Target, a GNAT family acetyltransferase from Tannerella: MTIQPGLSDRNRATLIGWTNRKGADFLRQWAGPTPHFPLTPEQFDDWSGLYAIFRQGQFVGLIQEIRREQDNVHIGRFVLDPALTGRGIGRAALLIFMDILFRDDTIRSITLNVFDHNLAARKLYERVGFEVLRTIESPEKKYTMIKHKLTP

Starting binder, a 72-residue minibinder: LPEEFRRLGIISDADYERFLRALRDYMKEHGLPASANMVPVMREVAAREGFSPEQADLAIKAADWEGAISAY

Structure prediction before any mutation:
């Protein structure tokens, strides 16, 4: 499994296909409030920090470094091919991505947000060592979770 | 609210929290579907709350950053 910066036009089209086939609720779950259904290539124009996830040479998903602030990296838009869920791919991808980010010695923590009702994602993040930092009540309930860098 | 935005002084944490609550109330009142284009909605809510265009831009950007989540 490899994770590479950038998202090619072909892999973007593949991700758009998965999303539009699954529907508007799926889009809203992974993409946040600013994209709208149906997802289109132009809606990616303002997104930076995109990374493509490959398994055995096949594009399987996306993850985003949303921004860096001081010693923290906030991540999101973590989405996999819906056909591949429940196979441990999400855990493997997330562990590799955290290793990439923590290679920067100035980074001490990673944060993400997850909807309160997304139990599968919350369990995944807890298993890889994220813990709840705070609750966001509006407009929809979600948690900010944090993973601290393990000091060697 | 991103620390970078807080330092600018254009929008406060209290302003941002008020915007988020107003957005929740608007969504609940109007029963918006998951397919709704939320950017025009967020601009309308900000305008109703008396935000300047500059305040609205920052509030929407902050909400976008906080709204990005995993689908896994």
């Amino acid at each position: 499994m490899t994770i590479q910066p950038g998202l090619s036009d072909r892999n973007r089209a593949t991700l758009i296909g998965w999303t539009n086939r699954k529907g508007a609720d799926f889009l809203r779950q992974w993409a946040g409030p600013t994209p709208h259904f149906p997802l289109t290539p132009e809606q990616f124009d303002d997104w930076s920090g995109l990374y493509a996830i490959f398994r055995q040479g096949q594009f399987v998903g996306l993850i985003q470094e949303i921004r860096r602030e001081q010693d923290n990296v906030h991540i999101g838009r973590f989405v996999l091919d819906p056909a591949l869920t429940g196979r441990g791919i999400g855990r493997a991808a997330l562990l590799i991505f955290m290793d990439i980010l923590f290679r920067d010695d100035t980074i001490r923590s990673i944060t993400l947000n997850v909807f309160d009702h997304n139990l599968a994602a919350r369990k995944l993040y807890e298993r890889v060592g994220f813990e709840v930092l705070r609750t966001i009540e509006s407009p929809e309930k979600k948690y900010t979770m944090i993973k601290h860098k393990l000091t060697p | 609210l991103p620390e970078e935005f807080r330092r600018l002084g254009i929008i406060s944490d209290a302003d941002y929290e008020r915007f988020l609550r107003a957005l929740r109330d608007y969504m609940k009142e109007h029963g918006l579907p998951a397919s709704a284009n939320m950017v025009p909605v967020m601009r309308e809510v900000a305008a109703r709350e008396g935000f300047s265009p500059e305040q609205a831009d920052l509030a929407i950007k902050a909400a976008d950053w906080e709204g990005a989540i995993s689908a896994y």

The site centred on a target groove lined by helix residues F26, Q29, W30, L124 and Y125 and by R77, F78, L80 and N113. The binder's fourth helix and C-terminal tail lay there, while its earlier segments reached target T34, H36, E69, S138 and P139. All structures and binding effects described here were computed, and none was measured in a laboratory.

## Variant 1: I69G

With I69G, computed binding went up. In the binder's tail, I69 had packed against target Q29, W30, N113, V114 and F115. Glycine gave up that packing but formed backbone-to-backbone hydrogen bonds with target W30, R77 and F78, and binder S70 gained one with target Q29. Removing the side chain probably let the main chain settle against the groove's polar groups. This variant became the incumbent, the best design so far and the basis for subsequent mutations.

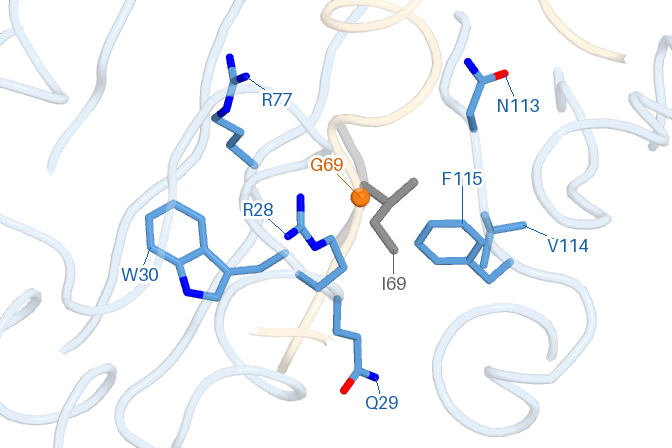
I69G near target Q29, W30, R77 and F115, with the old side chain gray, the new one orange and target residues blue. Each close-up shows one of several predicted models, with close polar atoms joined by dashes; only those that persist from model to model count as bonds in the text.

## Variant 2: A63L

A63L, in the fourth helix, was predicted to be neutral. Leucine packed on target P33, which alanine had only grazed. Hydrogen bonds elsewhere were both gained and lost, possibly offsetting the added packing. The incumbent was kept.

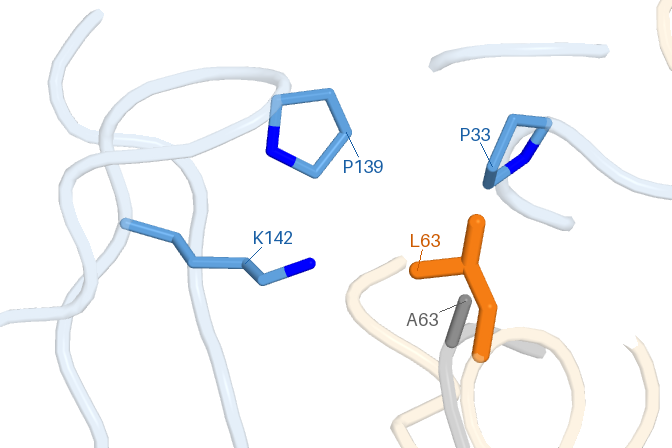
A63L with target P33, P139 and K142.

## Variant 3: Y72I

Y72I improved the modelled interface. The binder's terminal tyrosine had packed among target F78, L80, A120, A121 and L124 and hydrogen-bonded to the backbone of both alanines. Isoleucine lost those bonds and the A120 contact but added target V79 and Y125. A compact, branched side chain apparently suited this largely nonpolar pocket, and the mutation was carried forward.

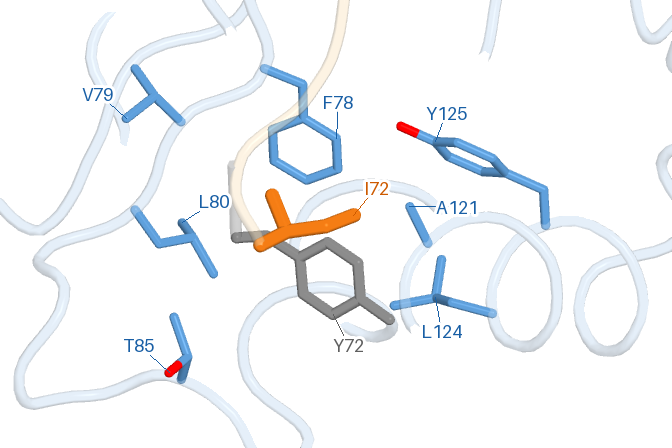
Y72I among target F78, V79, L80, A121, L124 and Y125.

## Variant 4: R7K

R7K left computed binding essentially unchanged. This arginine in the first helix had only brushed target Q70, and lysine made no persistent contact. A charge-preserving swap at the margin presumably had little to disturb. It was not adopted.

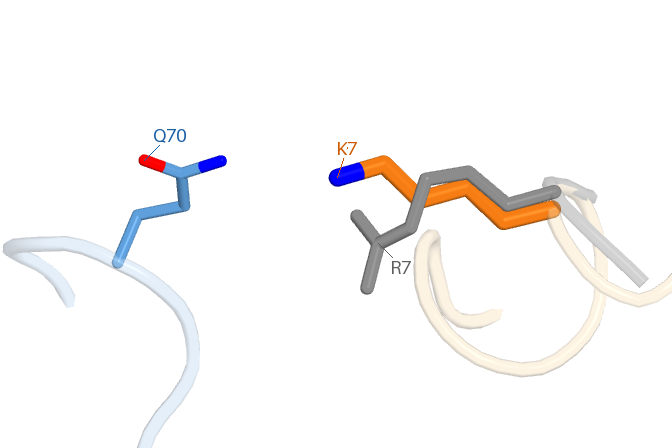
R7K beside target Q70.

## Variant 5: L1M/D64E

The L1M/D64E pair was predicted to be beneficial. Neither residue at the binder's N-terminus engaged the target steadily. In the fourth helix, E64 kept the aspartate's salt bridge with target R77 and its packing on target T34, but lost the hydrogen bond to T34. The longer side chain may have met R77 more comfortably, although the contacts showed no gain and neither mutation was tested alone. Both entered the incumbent.

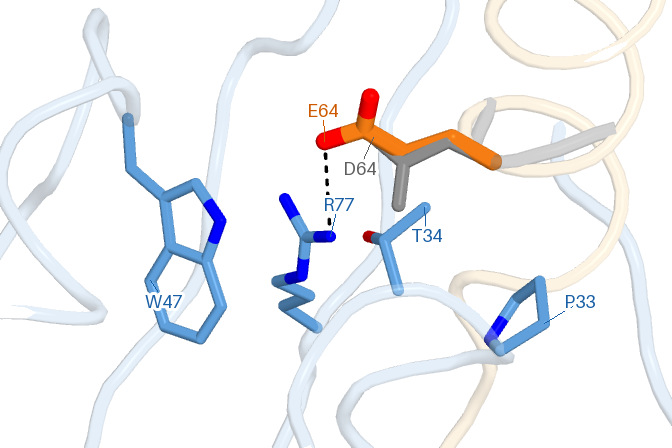
D64E with target P33, T34, W47 and R77.

## Variant 6: G67P

G67P sent computed binding down sharply. The glycine, at the end of the fourth helix, had lightly touched target residues including A31, G32 and P33. Proline packed on target I66 and R77 instead, while binder E4 lost its salt bridge to target R67 and binder A34 its backbone hydrogen bond to target R28. The rigid ring probably distorted the approach to the tail. The incumbent stood.

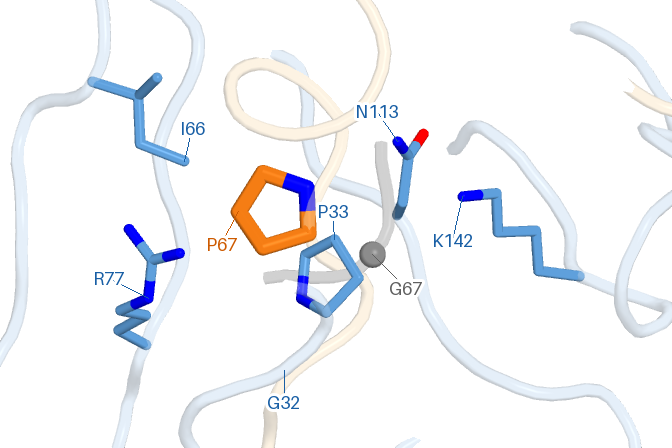
G67P near target G32, P33, I66 and R77.

## Variant 7: A68G

Under A68G, the modelled interface deteriorated. Alanine, at the start of the tail, had packed on target R77, whereas glycine made only glancing contacts. Binder E66 also lost its packing on target I136. The methyl group probably both filled space and restrained the backbone, and alanine was retained.

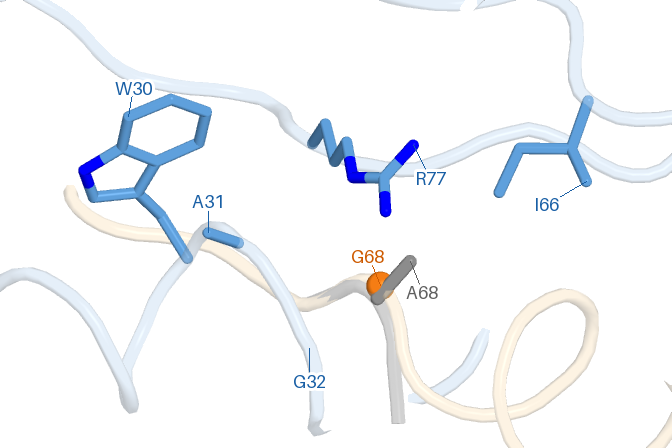
A68G with target W30, A31, G32, I66 and R77.

## Variant 8: S70V/A71F

S70V/A71F was predicted to be strongly deleterious. In the tail, S70 had hydrogen-bonded to target Y125 and, through its backbone, to target Q29 and N118. Valine replaced these bonds with packing on target F78 and Y125. F71 kept the alanine's packing on target F26 and W30 and added Q29, but lost the backbone bond to target L80. Added bulk seemed a poor exchange for hydrogen bonds, though the two effects could not be separated. The pair was discarded.

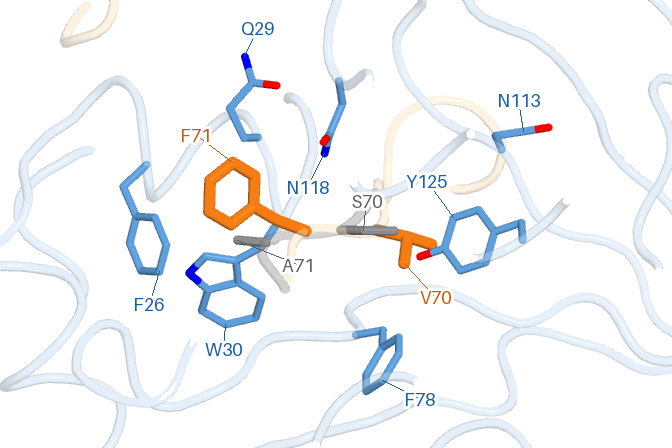
S70V/A71F among target F26, Q29, W30, F78, N118 and Y125.

## Variant 9: M38Q/E66Q

For M38Q/E66Q, computed binding went down steeply. In the third helix, Q38 packed on target H36, whereas methionine had skimmed target R28 and P33. In the fourth, Q66 preserved the glutamate's backbone hydrogen bond to target N113 and its packing on target I136. Binder A34 lost its packing on target A24 and D25. That shift or the lost negative charge may have mattered, but the contacts did not explain so large a drop. Neither mutation was kept.

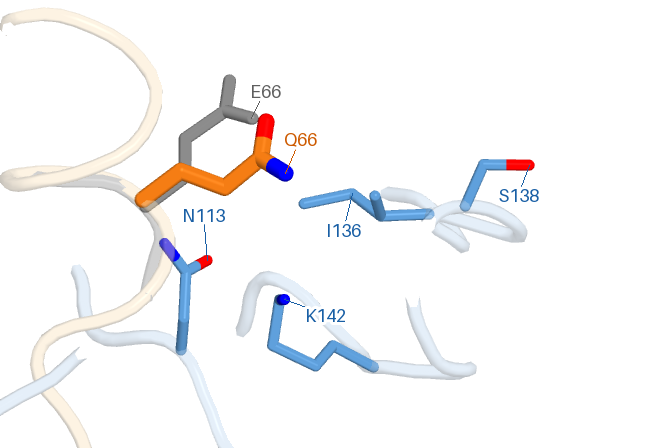
E66Q with target N113, I136, S138 and K142.

## Variant 10: N37Y

N37Y was predicted to be deleterious. In the loop before the third helix, tyrosine kept the asparagine's contact with target H36 and added target P35. However, binder S35 displaced binder A34 against target A24 and D25, suggesting that the ring had pushed the loop into a less favorable position. The incumbent remained.

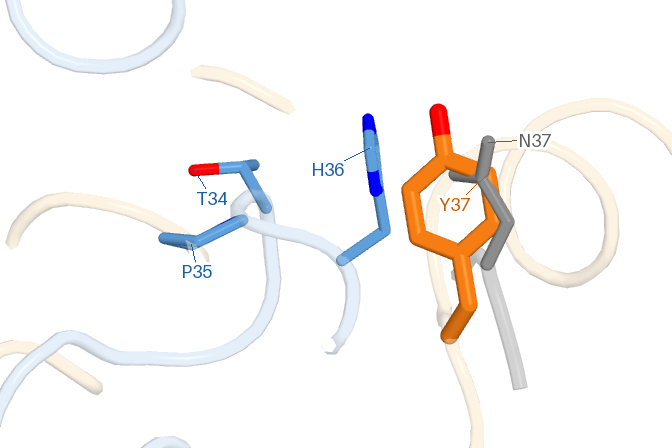
N37Y against target T34, P35 and H36.

## Variant 11: G67T/A71L

With G67T/A71L, the modelled interface deteriorated severely. T67 packed on target G32, where glycine had made only light contact. L71 kept the backbone hydrogen bond to target F78 but lost the one to L80, along with the alanine's packing on target F26 and W30. Binder A68 also left target R77. Crowding of the tail was a plausible cause, although neither mutation was isolated. Both were dropped.

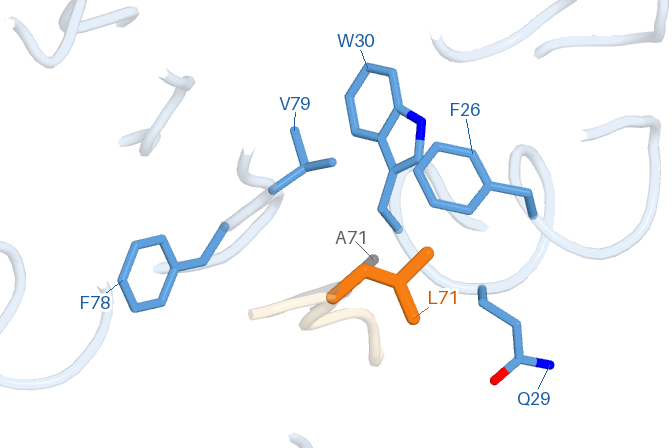
A71L with target F26, Q29, W30, F78 and V79.

## Variant 12: M27Y

Computed binding went down with M27Y. Tyrosine, in the second helix, packed on target P139, which methionine had scarcely reached. No contact was lost, so the contacts left the decline unexplained. Methionine was retained.

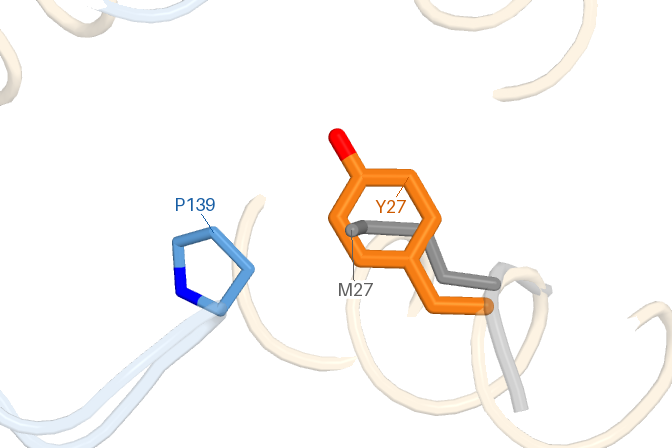
M27Y beside target P139.

## Variant 13: E66W

E66W caused the modelled interface to deteriorate. The glutamate had packed on target I136 and hydrogen-bonded through its backbone to target N113. Tryptophan lost both interactions and merely skirted target N113 and K142. The bulky, uncharged ring probably fitted poorly on this partly basic surface, and the incumbent was unchanged.

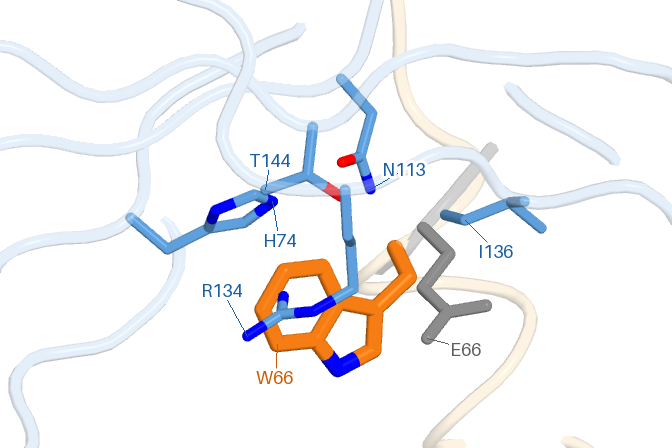
E66W near target H74, N113, R134, I136 and T144.

## Variant 14: E64S/I72F

E64S/I72F was predicted to be neutral. Serine exchanged the salt bridge with target R77 for hydrogen bonds to target R77 and T34. Phenylalanine occupied the terminal pocket much as isoleucine had, missing only target V79, and binder G67 gained a backbone bond with target G32. Both positions appeared to tolerate some variation, though opposing effects could have cancelled. The incumbent was not replaced.

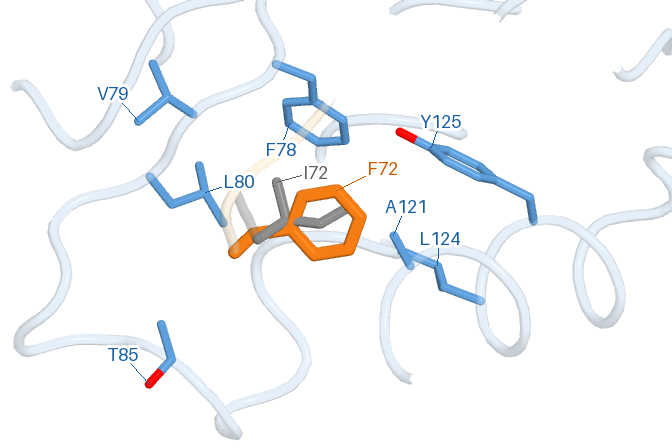
I72F among target F78, V79, L80, A121, L124 and Y125.

## Variant 15: P33R

After P33R, computed binding went down markedly. This proline, in the binder loop after the second helix, had hardly contacted target R28. Arginine formed a salt bridge with target D25, but binder A34 lost its hold on target A24, D25 and R28 and packed on target E140 instead. The rearrangement suggested that proline had helped to shape the loop. The mutation was rejected.

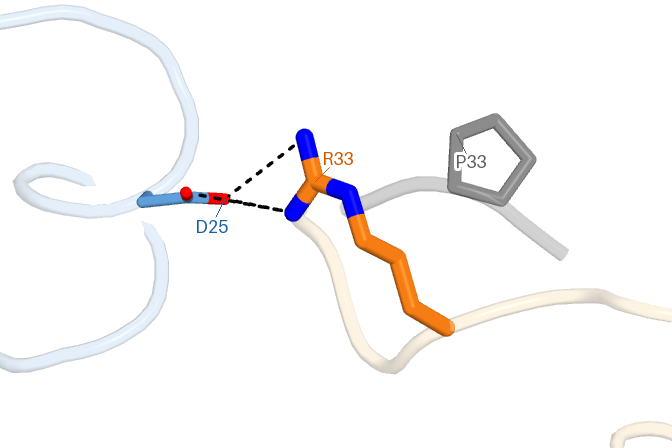
P33R with target D25, the old binder laid onto the new pose.

## Variant 16: E4H/E64L

E4H/E64L was predicted to be highly deleterious, and the binder could no longer be placed reliably on the target. In the first helix, E4 had formed a salt bridge with target R67 and a backbone hydrogen bond to target E69, despite that residue's like charge. E64 had paired with target R77. Removing both acidic partners may have undone the pose, but their separate contributions were unknown. The incumbent was kept.

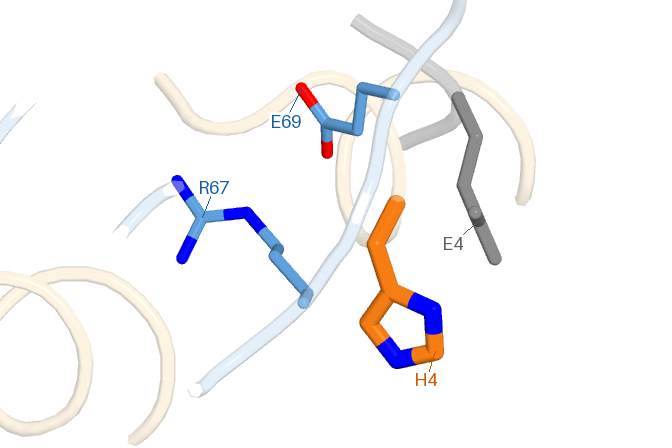
E4H with target R67 and E69.

## Final design and site preferences

The best design was variant 5, carrying L1M/D64E/I69G/Y72I. Its computed binding was far above that of the starting binder, and its interface was modelled with confidence.

Final binder: MPEEFRRLGIISDADYERFLRALRDYMKEHGLPASANMVPVMREVAAREGFSPEQADLAIKAAEWEGAGSAI

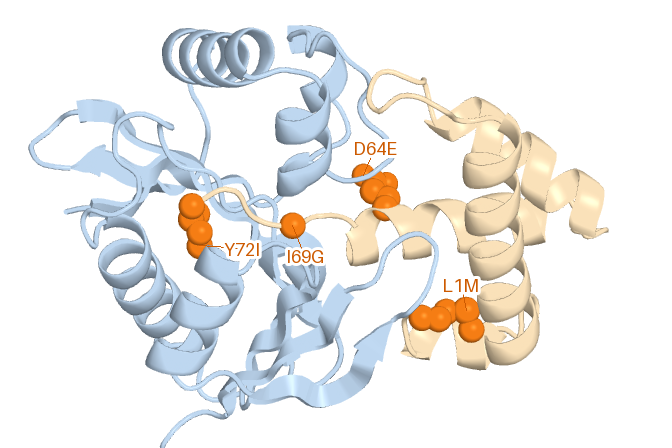
The final complex, with the target pale blue, the binder pale orange and side chains that differ from the start shown as orange spheres.

The predictions favored a slim tail that bonded to the groove through its backbone. Glycine at binder position 69 paired with target W30, R77 and F78, while binder A68 packed on target R77. Binder S70 supplied a hydroxyl for target Y125, and binder A71 fitted against target F26 and W30. Position 72 called for a hydrophobic side chain in the pocket around target F78, L80 and L124, with isoleucine preferred to tyrosine.

Outside the groove, the predictions favored acidic or polar partners for the target's arginines, with binder E4 facing R67 and binder E64 facing R77, where serine was tolerated alongside I72F. They also favored keeping binder E66, and binder P33 and N37 in the loop that held A34 against the target.

The changes to avoid were proline at binder position 67, glycine at 68, arginine at 33, large aromatics at 27, 37 or 66, and loss of both E4 and E64. Larger residues at 67, 70 and 71 were also disfavored in the pairs tried. Added packing did not by itself raise computed binding, and variants that cost the tail its hydrogen bonds or shifted the loop around binder A34 generally fared poorly.